Target, a phage head morphogenesis domain-containing protein from Lysinibacillus (possibly one domain of it): MEEQASKTAWLTKVWMSSLDTRVRKSHRKLDGQKADKDGYFHYGKWKSKAPRLWDVASMDIQCRCHTIYMVNGKLPEYRRGIDYMDDTYQKKLAARIDAYMSDLGLTYKQAFNKAYKEVKPPSVTIPFISYEEWRNQFSGKG

Starting minibinder, 84 residues: MTKEELVDLLYKAKLIPKELKEKIKEKYDLKAVFPYVMAMQGLGEDEEGDEPVFDDEAAERFFKKMPPETRKVAKALYEEVKKQ

The predicted pose of the binder on its target:
């Protein structure tokens, strides 16, 4: 019996952007990029083997992206993202904004910017979707 | 214009999905949800940083990138939220 069966797992390094509103535009475009055969990610003229290794300030400072590995061409079933539309979070944030406006006399802009830094949204496990898909779920289209 | 009218316009302009429209009408406060809606639509994405931009100059640059109908709705909502 002649059967060719490859049992060797292969790994592909993949760029994973954080699923939150603060990912810079260049890194949103990197989400899901497979590293090349030498292990590099590419953005324009720049390359890097990992997040925060571009040696370019605009690409590295405050980056919260990470890498994962595809195993035999398959991504994980799930990833983590920030749930800004969580009911409890929204209720707490709204209450804090109202309190700052009424109790401290802050303008709406001042109250929001203060409350936003203090009331933290939860992270949740969701089905594996791209950053763009995650972000587009807040629009009316795709 | 009322909260309900603004939310309906956001949905009609394809700026929020139906589910979010219903949640805002039922239980969310527009003051808390609006900056995230705008950030998800690209307000402030020209800037590097870790927080939503709630700034008139950044908003104006963002509105200019929109189709006219969408721009009108987004600007009206932005101004209405600032009044609250």
């Amino acid at each position: 019996m002649e059967e060719q069966a490859s049992k060797t797992a292969w790994l592909t390094k993949v760029w994973m952007s954080s699923l939150d509103t603060r990912v810079r535009k260049s890194h949103r475009k990197l989400d899901g990029q497979k590293a090349d055969k030498d292990g590099y990610f590419h953005y324009g003229k720049w390359k890097s083997k990992a997040p925060r290794l571009w040696d370019v300030a605009s690409m590295d400072i405050q980056c919260r992206c990470h890498t994962i590995y595809m195993v035999n061409g398959k991504l994980p079933e799930y990833r983590r993202g920030i749930d800004y539309m969580d009911d409890t979070y929204q209720k707490k944030l709204a209450a804090r904004i109202d309190a700052y406006m009424s109790d401290l006399g802050l303008t709406y802009k001042q109250a929001f910017n203060k409350a936003y830094k203090e009331v933290k949204p939860p992270s949740v496990t969701i089905p594996f979707i791209s950053y763009e898909e995650w972000r587009n779920q807040f629009s009316g289209k795709g | 214009m009322t909260k309900e009218e603004l939310v309906d316009l956001l949905y009609k302009a394809k700026l929020i999905p139906k589910e979010l429209k219903e949640k805002i009408k039922e239980k969310y406060d527009l003051k808390a949800v609006f900056p995230y809606v705008m950030a998800m639509q690209g307000l402030g994405e020209d800037e590097e940083g870790d927080e939503p931009v709630f700034d008139d100059e950044a908003a104006e640059r963002f509105f200019k990138k929109m189709p006219p109908e969408t721009r009108k709705v987004a600007k009206a909502l932005y101004e209405e939220v600032k009044k609250q």

The site on the target is largely helical and mixes three kinds of surface. Leu93, Ala94, Ile97, Met101 and Phe112 offer greasy contacts, and Tyr84, Tyr89, Tyr108, Tyr116 and Phe138 add aromatic ones. Asp87 and Asp98 are negatively charged. Arg22, Arg24, Lys25 and Arg28 form a positively charged region.

In the starting model, helix 3 of the binder supplies many of the contacts. Its Lys31 pairs with target Asp98, while its Pro35, Tyr36 and Met40 pack against aromatic residues. Binder loops supply Lys27, which pairs with Asp87, and Glu45, which pairs with Lys25 and Arg28.

Both the structures and the verdicts here come from computation, not from experiments; whether any of these designs binds is unknown. Each variant is compared with the reference, meaning the best design so far, which at first is the starting design.

## Trial 1: K31N

K31N swaps a long, positively charged side chain on helix 3 for a short, neutral one. The variant underperforms the reference in silico.

In the reference, binder Lys31 forms a salt bridge with target Asp98 and packs on Ile97, Met101 and Tyr108. Asn31 keeps the packing on Tyr108 and the backbone hydrogen bond to that residue, but loses the rest. The likely reason is that asparagine has no charge to pair with Asp98. The reference stays as it was.

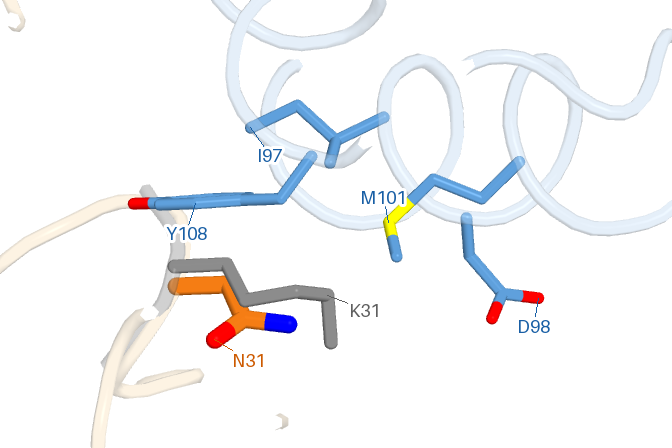
Close-up of K31N, with the old side chain in gray, the new one in orange and target residues Ile97, Asp98, Met101 and Tyr108 in blue. Throughout, dashed lines are the polar contacts of just the one model drawn; some don't hold up in repeat predictions, and the text doesn't count them.

## Trial 2: D55T

D55T replaces an acidic loop residue with a small, neutral, polar one. The calculation sees next to no difference, so the mutation is predicted to be harmless and is not carried forward.

Binder residue 55 only grazes target Lys109, both before and after. In the variant, neighboring Asp56 forms a salt bridge with Lys109, while Lys31 no longer packs on Met101, nor Glu51 on Tyr116. Perhaps the charge on Asp56 makes up for the one removed next door.

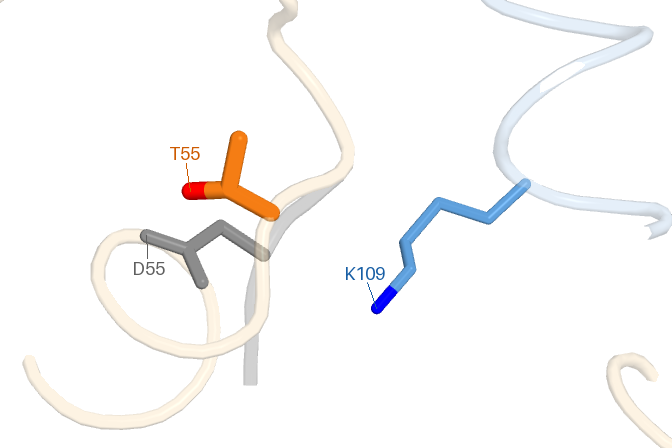
Close-up of D55T, with target residue Lys109.

## Trial 3: V81Y

V81Y puts a large aromatic side chain in place of a compact greasy one on helix 5. It is strongly disfavored by the calculation, and the reference is kept.

Binder Val81 packs on target Tyr108. With tyrosine there, the model no longer settles on a trustworthy placement, so there are no new contacts to read. One plausible inference is that the space beside Tyr108 suits a small side chain better than a bulky one.

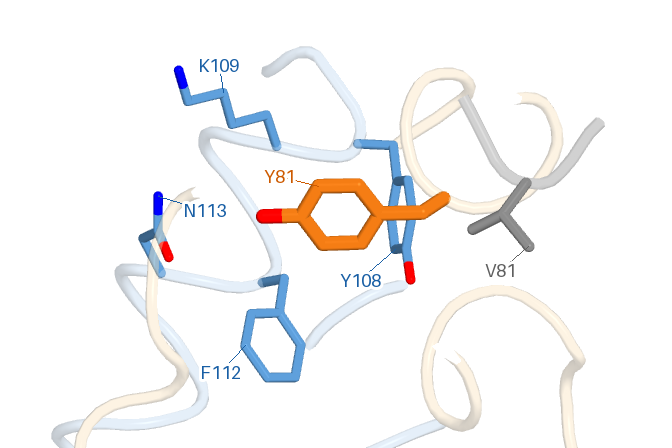
Close-up of V81Y, with the variant laid onto the earlier design's pose and target residues Tyr108, Lys109, Phe112 and Asn113.

## Trial 4: M40E

M40E exchanges a flexible, greasy side chain on helix 3 for a negatively charged one. The variant is predicted to bind much more weakly, and the reference does not change.

Met40 sits among target residues Thr21, Tyr84, Trp134, Arg135 and Phe138, and its backbone hydrogen-bonds to Arg135. The variant yields no reliable interface to compare. Although Arg135 is close by, the setting is mostly aromatic, which probably makes it a poor home for a charge.

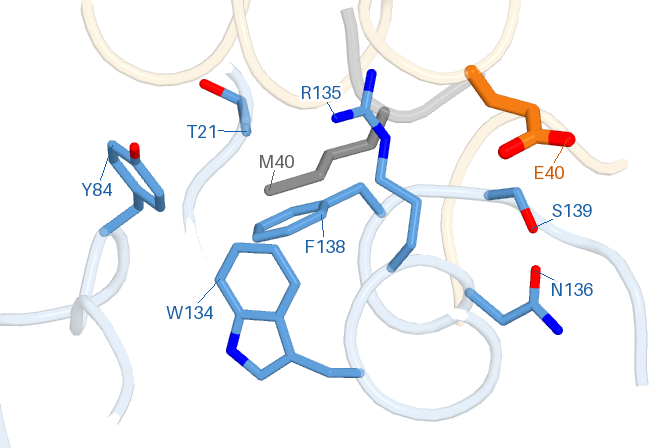
Close-up of M40E, with target residues Tyr84, Trp134, Arg135 and Phe138 among those drawn.

## Trial 5: A39L

A39L lengthens a small greasy side chain on helix 3. The variant outperforms the reference in silico and becomes the new reference, so Leu39 is carried forward.

Binder Ala39 touches the target only through a backbone hydrogen bond to Arg135. Leu39 keeps that bond and adds side-chain packing on Thr21 and Tyr84. Elsewhere, the backbone of Pro52 gains a hydrogen bond to Tyr116, while packing is lost from Pro17 to Ser139, Lys31 to Met101 and Tyr36 to Tyr116. The gain probably reflects the larger greasy surface that leucine offers to Tyr84.

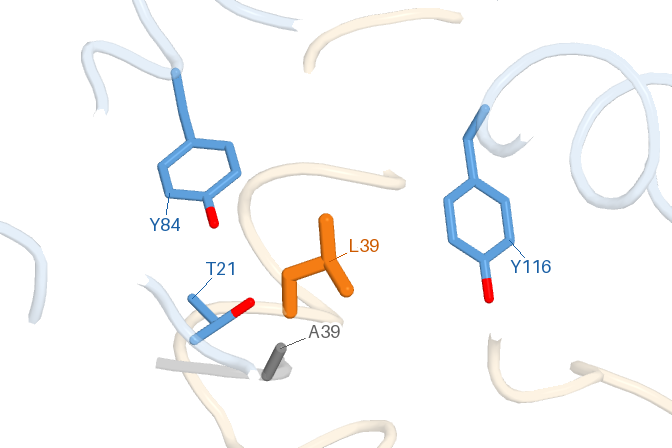
Close-up of A39L, with target residues Thr21, Tyr84 and Tyr116.

## Trial 6: V33I

V33I makes a greasy helix 3 side chain slightly larger. The calculation predicts a large loss, and the reference with Leu39 stands.

In the reference, binder Val33 lightly touches target Gln90; Ile33 packs on Met85 instead. Pro17, Pro35 and Tyr36 also pick up packing, on Ser139, Tyr108 and Thr21 respectively. Against that, Lys31 loses Ile97 and Pro52 loses its packing on Tyr116. These modest exchanges do not explain so large a drop.

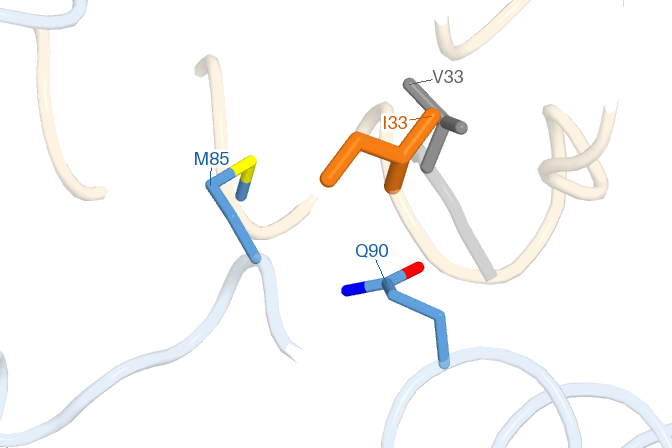
Close-up of V33I, with target residues Met85 and Gln90.

## Trial 7: L20F

L20F trades a greasy side chain on helix 2 for a larger, aromatic one. The mutation is predicted to be helpful. The new reference therefore carries both A39L and L20F.

Binder Leu20 packs on target Met85, and Phe20 covers both Met85 and Gln90. Other contacts move too: Lys31 now packs on Asp98, and Met38 and Leu43 both reach Phe112, while Tyr28 leaves Met85 and Leu39 leaves Thr21. The broader side chain of phenylalanine may simply cover more of the surface around Met85.

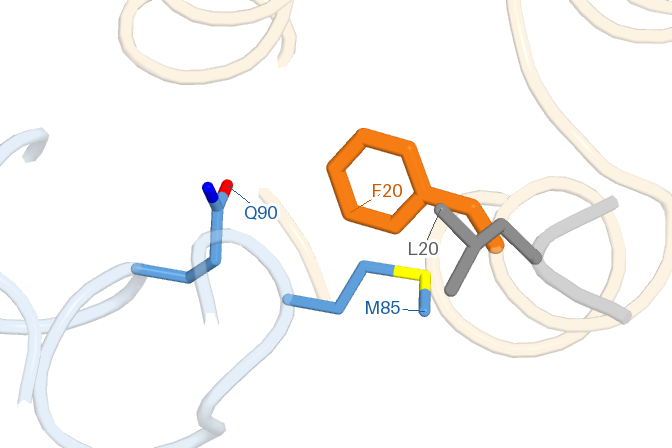
Close-up of L20F, with target residues Met85 and Gln90.

## Trial 8: E45Y

E45Y replaces an acidic loop residue with a neutral aromatic one. The variant falls far behind the reference in silico and is set aside.

Binder Glu45 forms salt bridges with target Lys25 and Arg28 and packs on Arg28. Tyr45 packs on Arg22 instead, and the backbones of Gly44 and Asp50 both lose their hydrogen bonds to Arg22. The simplest inference is that a neutral side chain cannot replace a negative charge facing two positive ones.

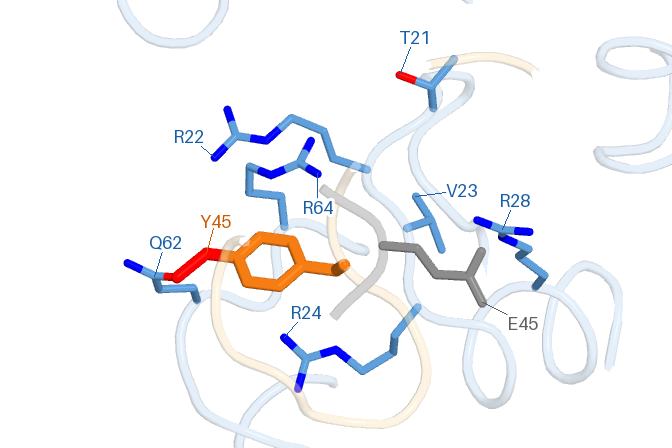
Close-up of E45Y, with target residues Arg22, Arg24, Arg28 and Gln62 among those drawn.

## Trial 9: V81A

V81A returns to helix 5, this time trimming the valine to alanine. The predicted change is negligible, and Val81 stays in the reference.

Ala81 still packs on target Tyr108, as Val81 does. Around it, Met38 gains Tyr116 and Met40 gains Ser139, Leu39 trades Tyr84 for Thr21, Pro35 loses Leu93 and Leu43 loses Phe112. Seen beside V81Y, the result suggests that this position accepts a small greasy side chain but not a large aromatic one.

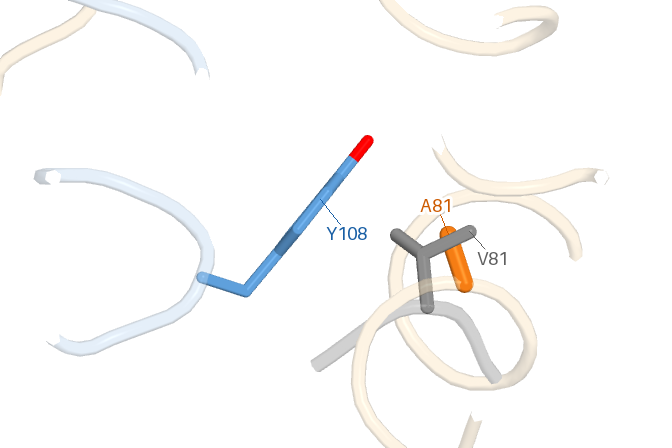
Close-up of V81A, with target residue Tyr108.

## Trial 10: G49S

G49S adds a small polar side chain to a loop glycine. The variant is predicted to bind more weakly, so Gly49 remains.

The backbone of binder Gly49 hydrogen-bonds to target Gln62. Ser49 loses that bond and only skims Arg22, Arg24 and Gln62. There are gains nearby, with Asp46 forming a salt bridge with Lys25 and Glu48 a hydrogen bond with Ser26. However, the backbone of Gly44 loses its bond to Arg22, Tyr36 loses Met85, and Leu39 swaps Tyr84 for Thr21. Even a small side chain may take up room that the glycine leaves free.

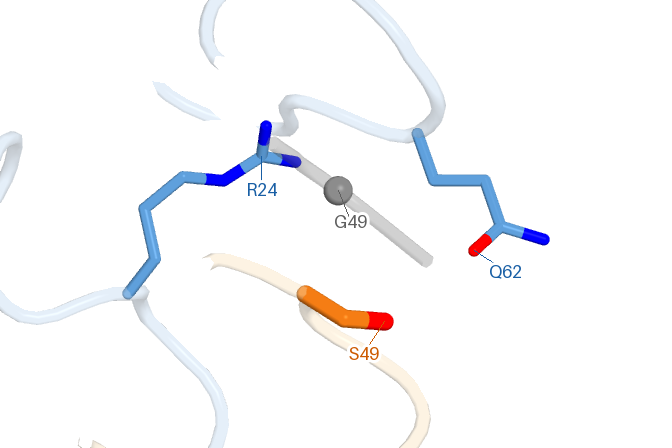
Close-up of G49S, with the old binder laid onto the new pose and target residues Arg24 and Gln62.

## Trial 11: I16N

I16N turns a greasy loop residue into a polar one. The calculation disfavors it heavily, and the reference is unchanged.

Binder Ile16 makes only light contact with target Phe138, Ser139 and Gly140. The variant's placement is too uncertain to interpret. Polar asparagine may suit the neighborhood of Phe138 less well, but such slight contacts do not account for the size of the loss.

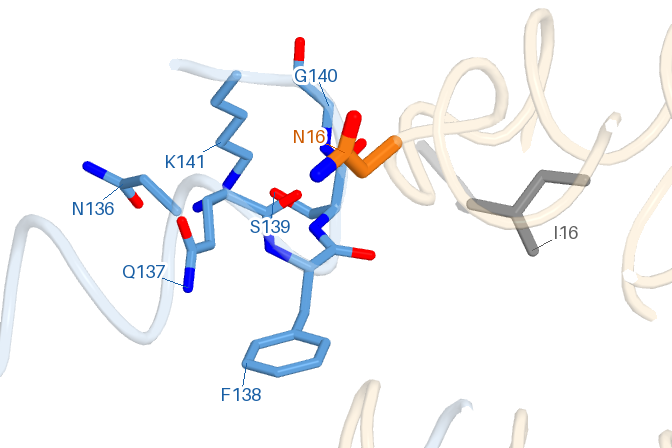
Close-up of I16N, with the variant laid onto the earlier design's pose and target residues Phe138, Ser139 and Gly140 among those drawn.

## Trial 12: Y36M

Y36M replaces an aromatic side chain bearing a hydroxyl with a flexible greasy one on helix 3. It is predicted to be harmful, and Tyr36 is retained.

Binder Tyr36 packs on target Tyr84, Met85 and Phe138, and its side chain hydrogen-bonds to the backbone of Phe138. Met36 packs on Tyr84, Tyr89 and Tyr116 in a shifted pose. That shift brings Phe20 onto Phe138 and gives Lys14 and Lys23 new hydrogen bonds, but costs Phe20 its contact with Gln90 and Lys31 its packing on Ile97 and Asp98. A likely factor is that methionine has no hydroxyl with which to keep the hydrogen bond.

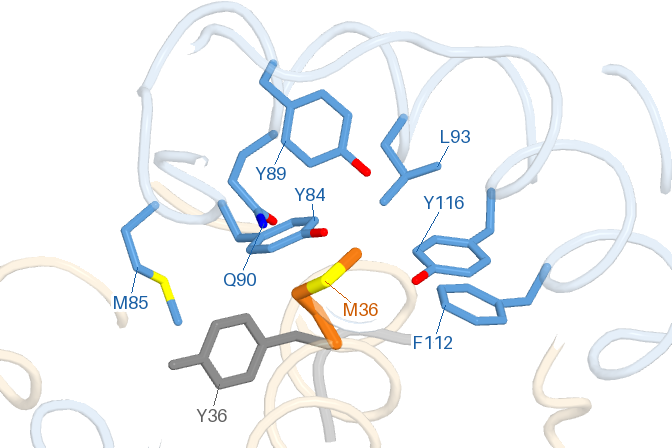
Close-up of Y36M, with target residues Tyr84, Met85, Tyr89 and Tyr116 among those drawn.

## Trial 13: G44Y

G44Y places a bulky aromatic side chain on another loop glycine. The variant underperforms in silico and is not adopted.

Through its backbone, binder Gly44 hydrogen-bonds to target Arg22. Tyr44 packs on Tyr116 but gives up that bond. The backbone of Gly49 bonds to Arg22 instead, abandoning Gln62, and Leu43 loses Phe112. Presumably the large side chain disturbs a loop that meets the target closely through its backbone.

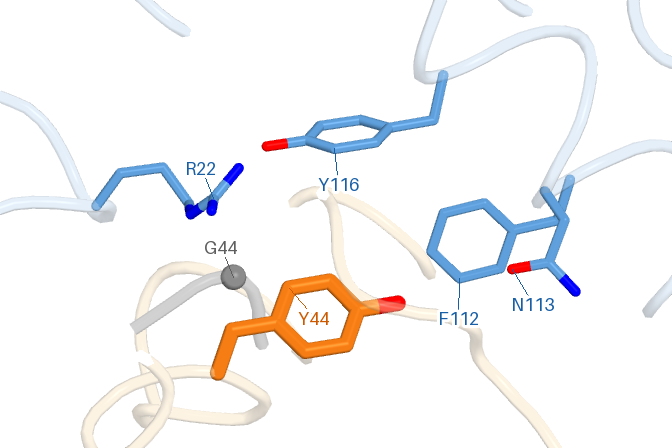
Close-up of G44Y, with target residues Arg22, Phe112, Asn113 and Tyr116.

## Trial 14: P35K

P35K introduces a long, positively charged side chain on helix 3 in place of a compact greasy one. A large predicted loss follows, and Pro35 stays.

Binder Pro35 packs on target Leu93 and Phe112. The model finds no dependable arrangement for the variant. A charged group is probably a poor match for these two greasy neighbors.

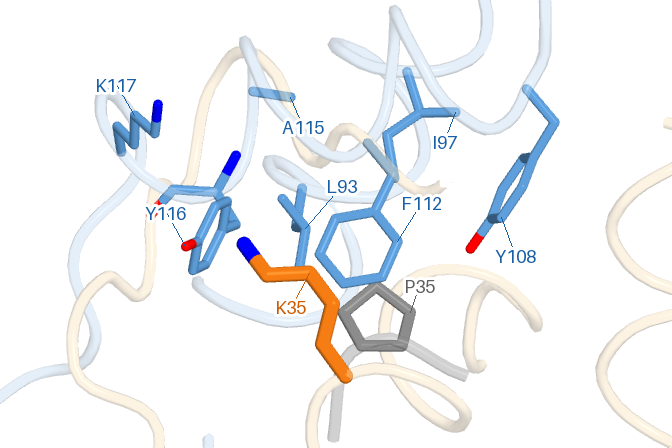
Close-up of P35K, with the variant laid onto the earlier design's pose and target residues Leu93 and Phe112 among those drawn.

## Trial 15: E47Q

E47Q removes a negative charge from a loop residue while barely altering its size. The variant is disfavored by the calculation, and Glu47 is kept.

Neither Glu47 nor Gln47 holds a lasting contact with the target. Changes appear elsewhere: Lys27 packs on Asp87, Tyr28 on Met85 and Leu39 on Thr21, while Tyr36 leaves Met85 and both Leu39 and Met40 leave Tyr84. The contacts do not show why this mutation should cause them, so the result remains unexplained.

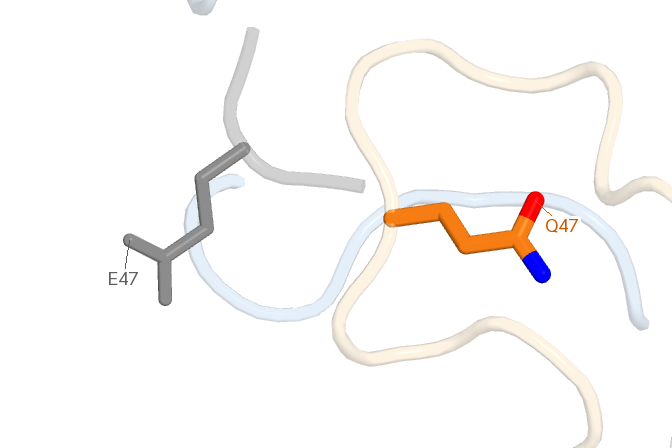
Close-up of E47Q, with the old binder laid onto the new pose and no target residue close enough to be drawn.

## Trial 16: Y28I

Y28I replaces a loop tyrosine with a smaller, purely greasy residue. The two designs are predicted to perform about equally, and Tyr28 remains in the reference.

The side chain of binder Tyr28 hydrogen-bonds to target Asp87 and to the backbone of Met85, and it packs on Asp87 and Gln90. Ile28 keeps only the packing on Gln90. Meanwhile, the side chain of Lys23 gains a hydrogen bond to the backbone of Met85, and Pro17 packs on Met85. These new contacts may offset what the tyrosine gave.

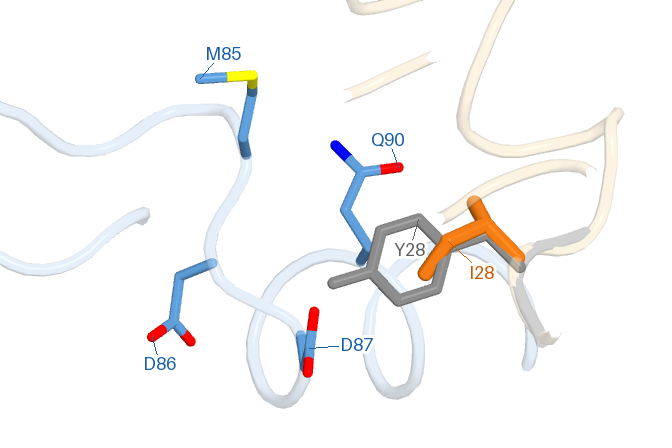
Close-up of Y28I, with target residues Met85, Asp86, Asp87 and Gln90.

## Trial 17: E45F

E45F revisits the acidic loop position with a fully greasy aromatic residue. The variant is predicted to bind far more weakly, and Glu45 is retained.

The salt bridges to target Lys25 and Arg28 vanish, and Phe45 merely brushes Thr21. The backbones of Met40 and Gly44 lose their hydrogen bonds to Arg135 and Arg22, and Leu43 loses Phe112. As with E45Y, the missing negative charge is the likeliest cause.

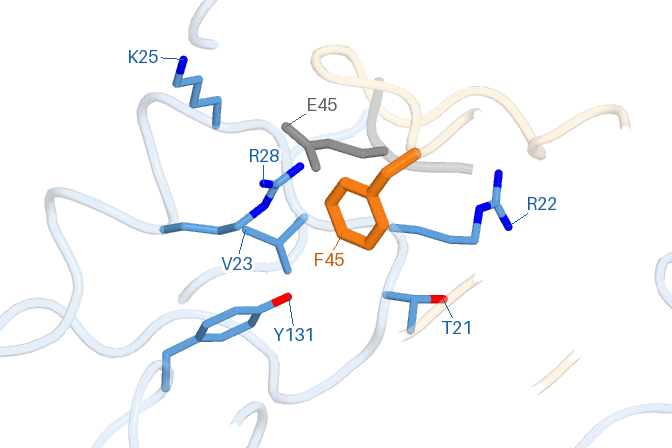
Close-up of E45F, with target residues Thr21, Arg22, Lys25 and Arg28 among those drawn.

## Final design

The best design is the starting minibinder with A39L + L20F. It ranks far ahead of the start in the calculation, and its interface is modelled with confidence.

Final design: MTKEELVDLLYKAKLIPKEFKEKIKEKYDLKAVFPYVMLMQGLGEDEEGDEPVFDDEAAERFFKKMPPETRKVAKALYEEVKKQ

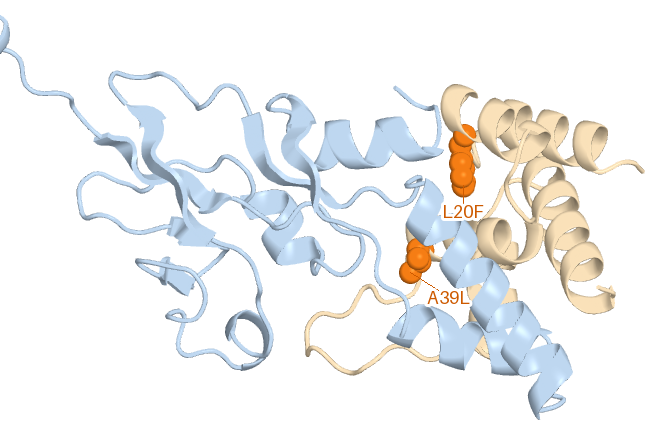
The whole final complex, with the target in pale blue, the binder in pale orange and the side chains that differ from the start as orange spheres.

## What this target wants from a binder

The predictions favor a greasy helix 3 with one well-placed positive charge. Leucine at 39 is preferred to alanine, with Tyr84 as a partner. Met40 and Pro35 face mostly aromatic or greasy residues, and the one charged replacement tried at each is strongly disfavored. Tyr36 is preferred to methionine, and Lys31, opposite Asp98, to asparagine. Val33 is best left alone, since even isoleucine costs a great deal for reasons the contacts do not reveal.

On helix 2, a large aromatic residue at 20 is favored over leucine beside Met85 and Gln90. On helix 5, position 81 should stay small and greasy: valine and alanine are level, while tyrosine is strongly disfavored.

The positively charged region calls for an acid at 45, facing Lys25 and Arg28; both aromatic replacements are predicted to be very harmful. Nearby, the predictions favor leaving Gly44 and Gly49 without side chains, as their backbones bond to Arg22 and Gln62. Ile16 and Glu47 are also worth keeping, though their contacts do not explain why.

Positions 28 and 55 look more forgiving, at least toward the single mutation tried at each. Overall, the things to avoid are charges among the aromatic residues, bulk beside Tyr108 and the loss of the negative charge at 45.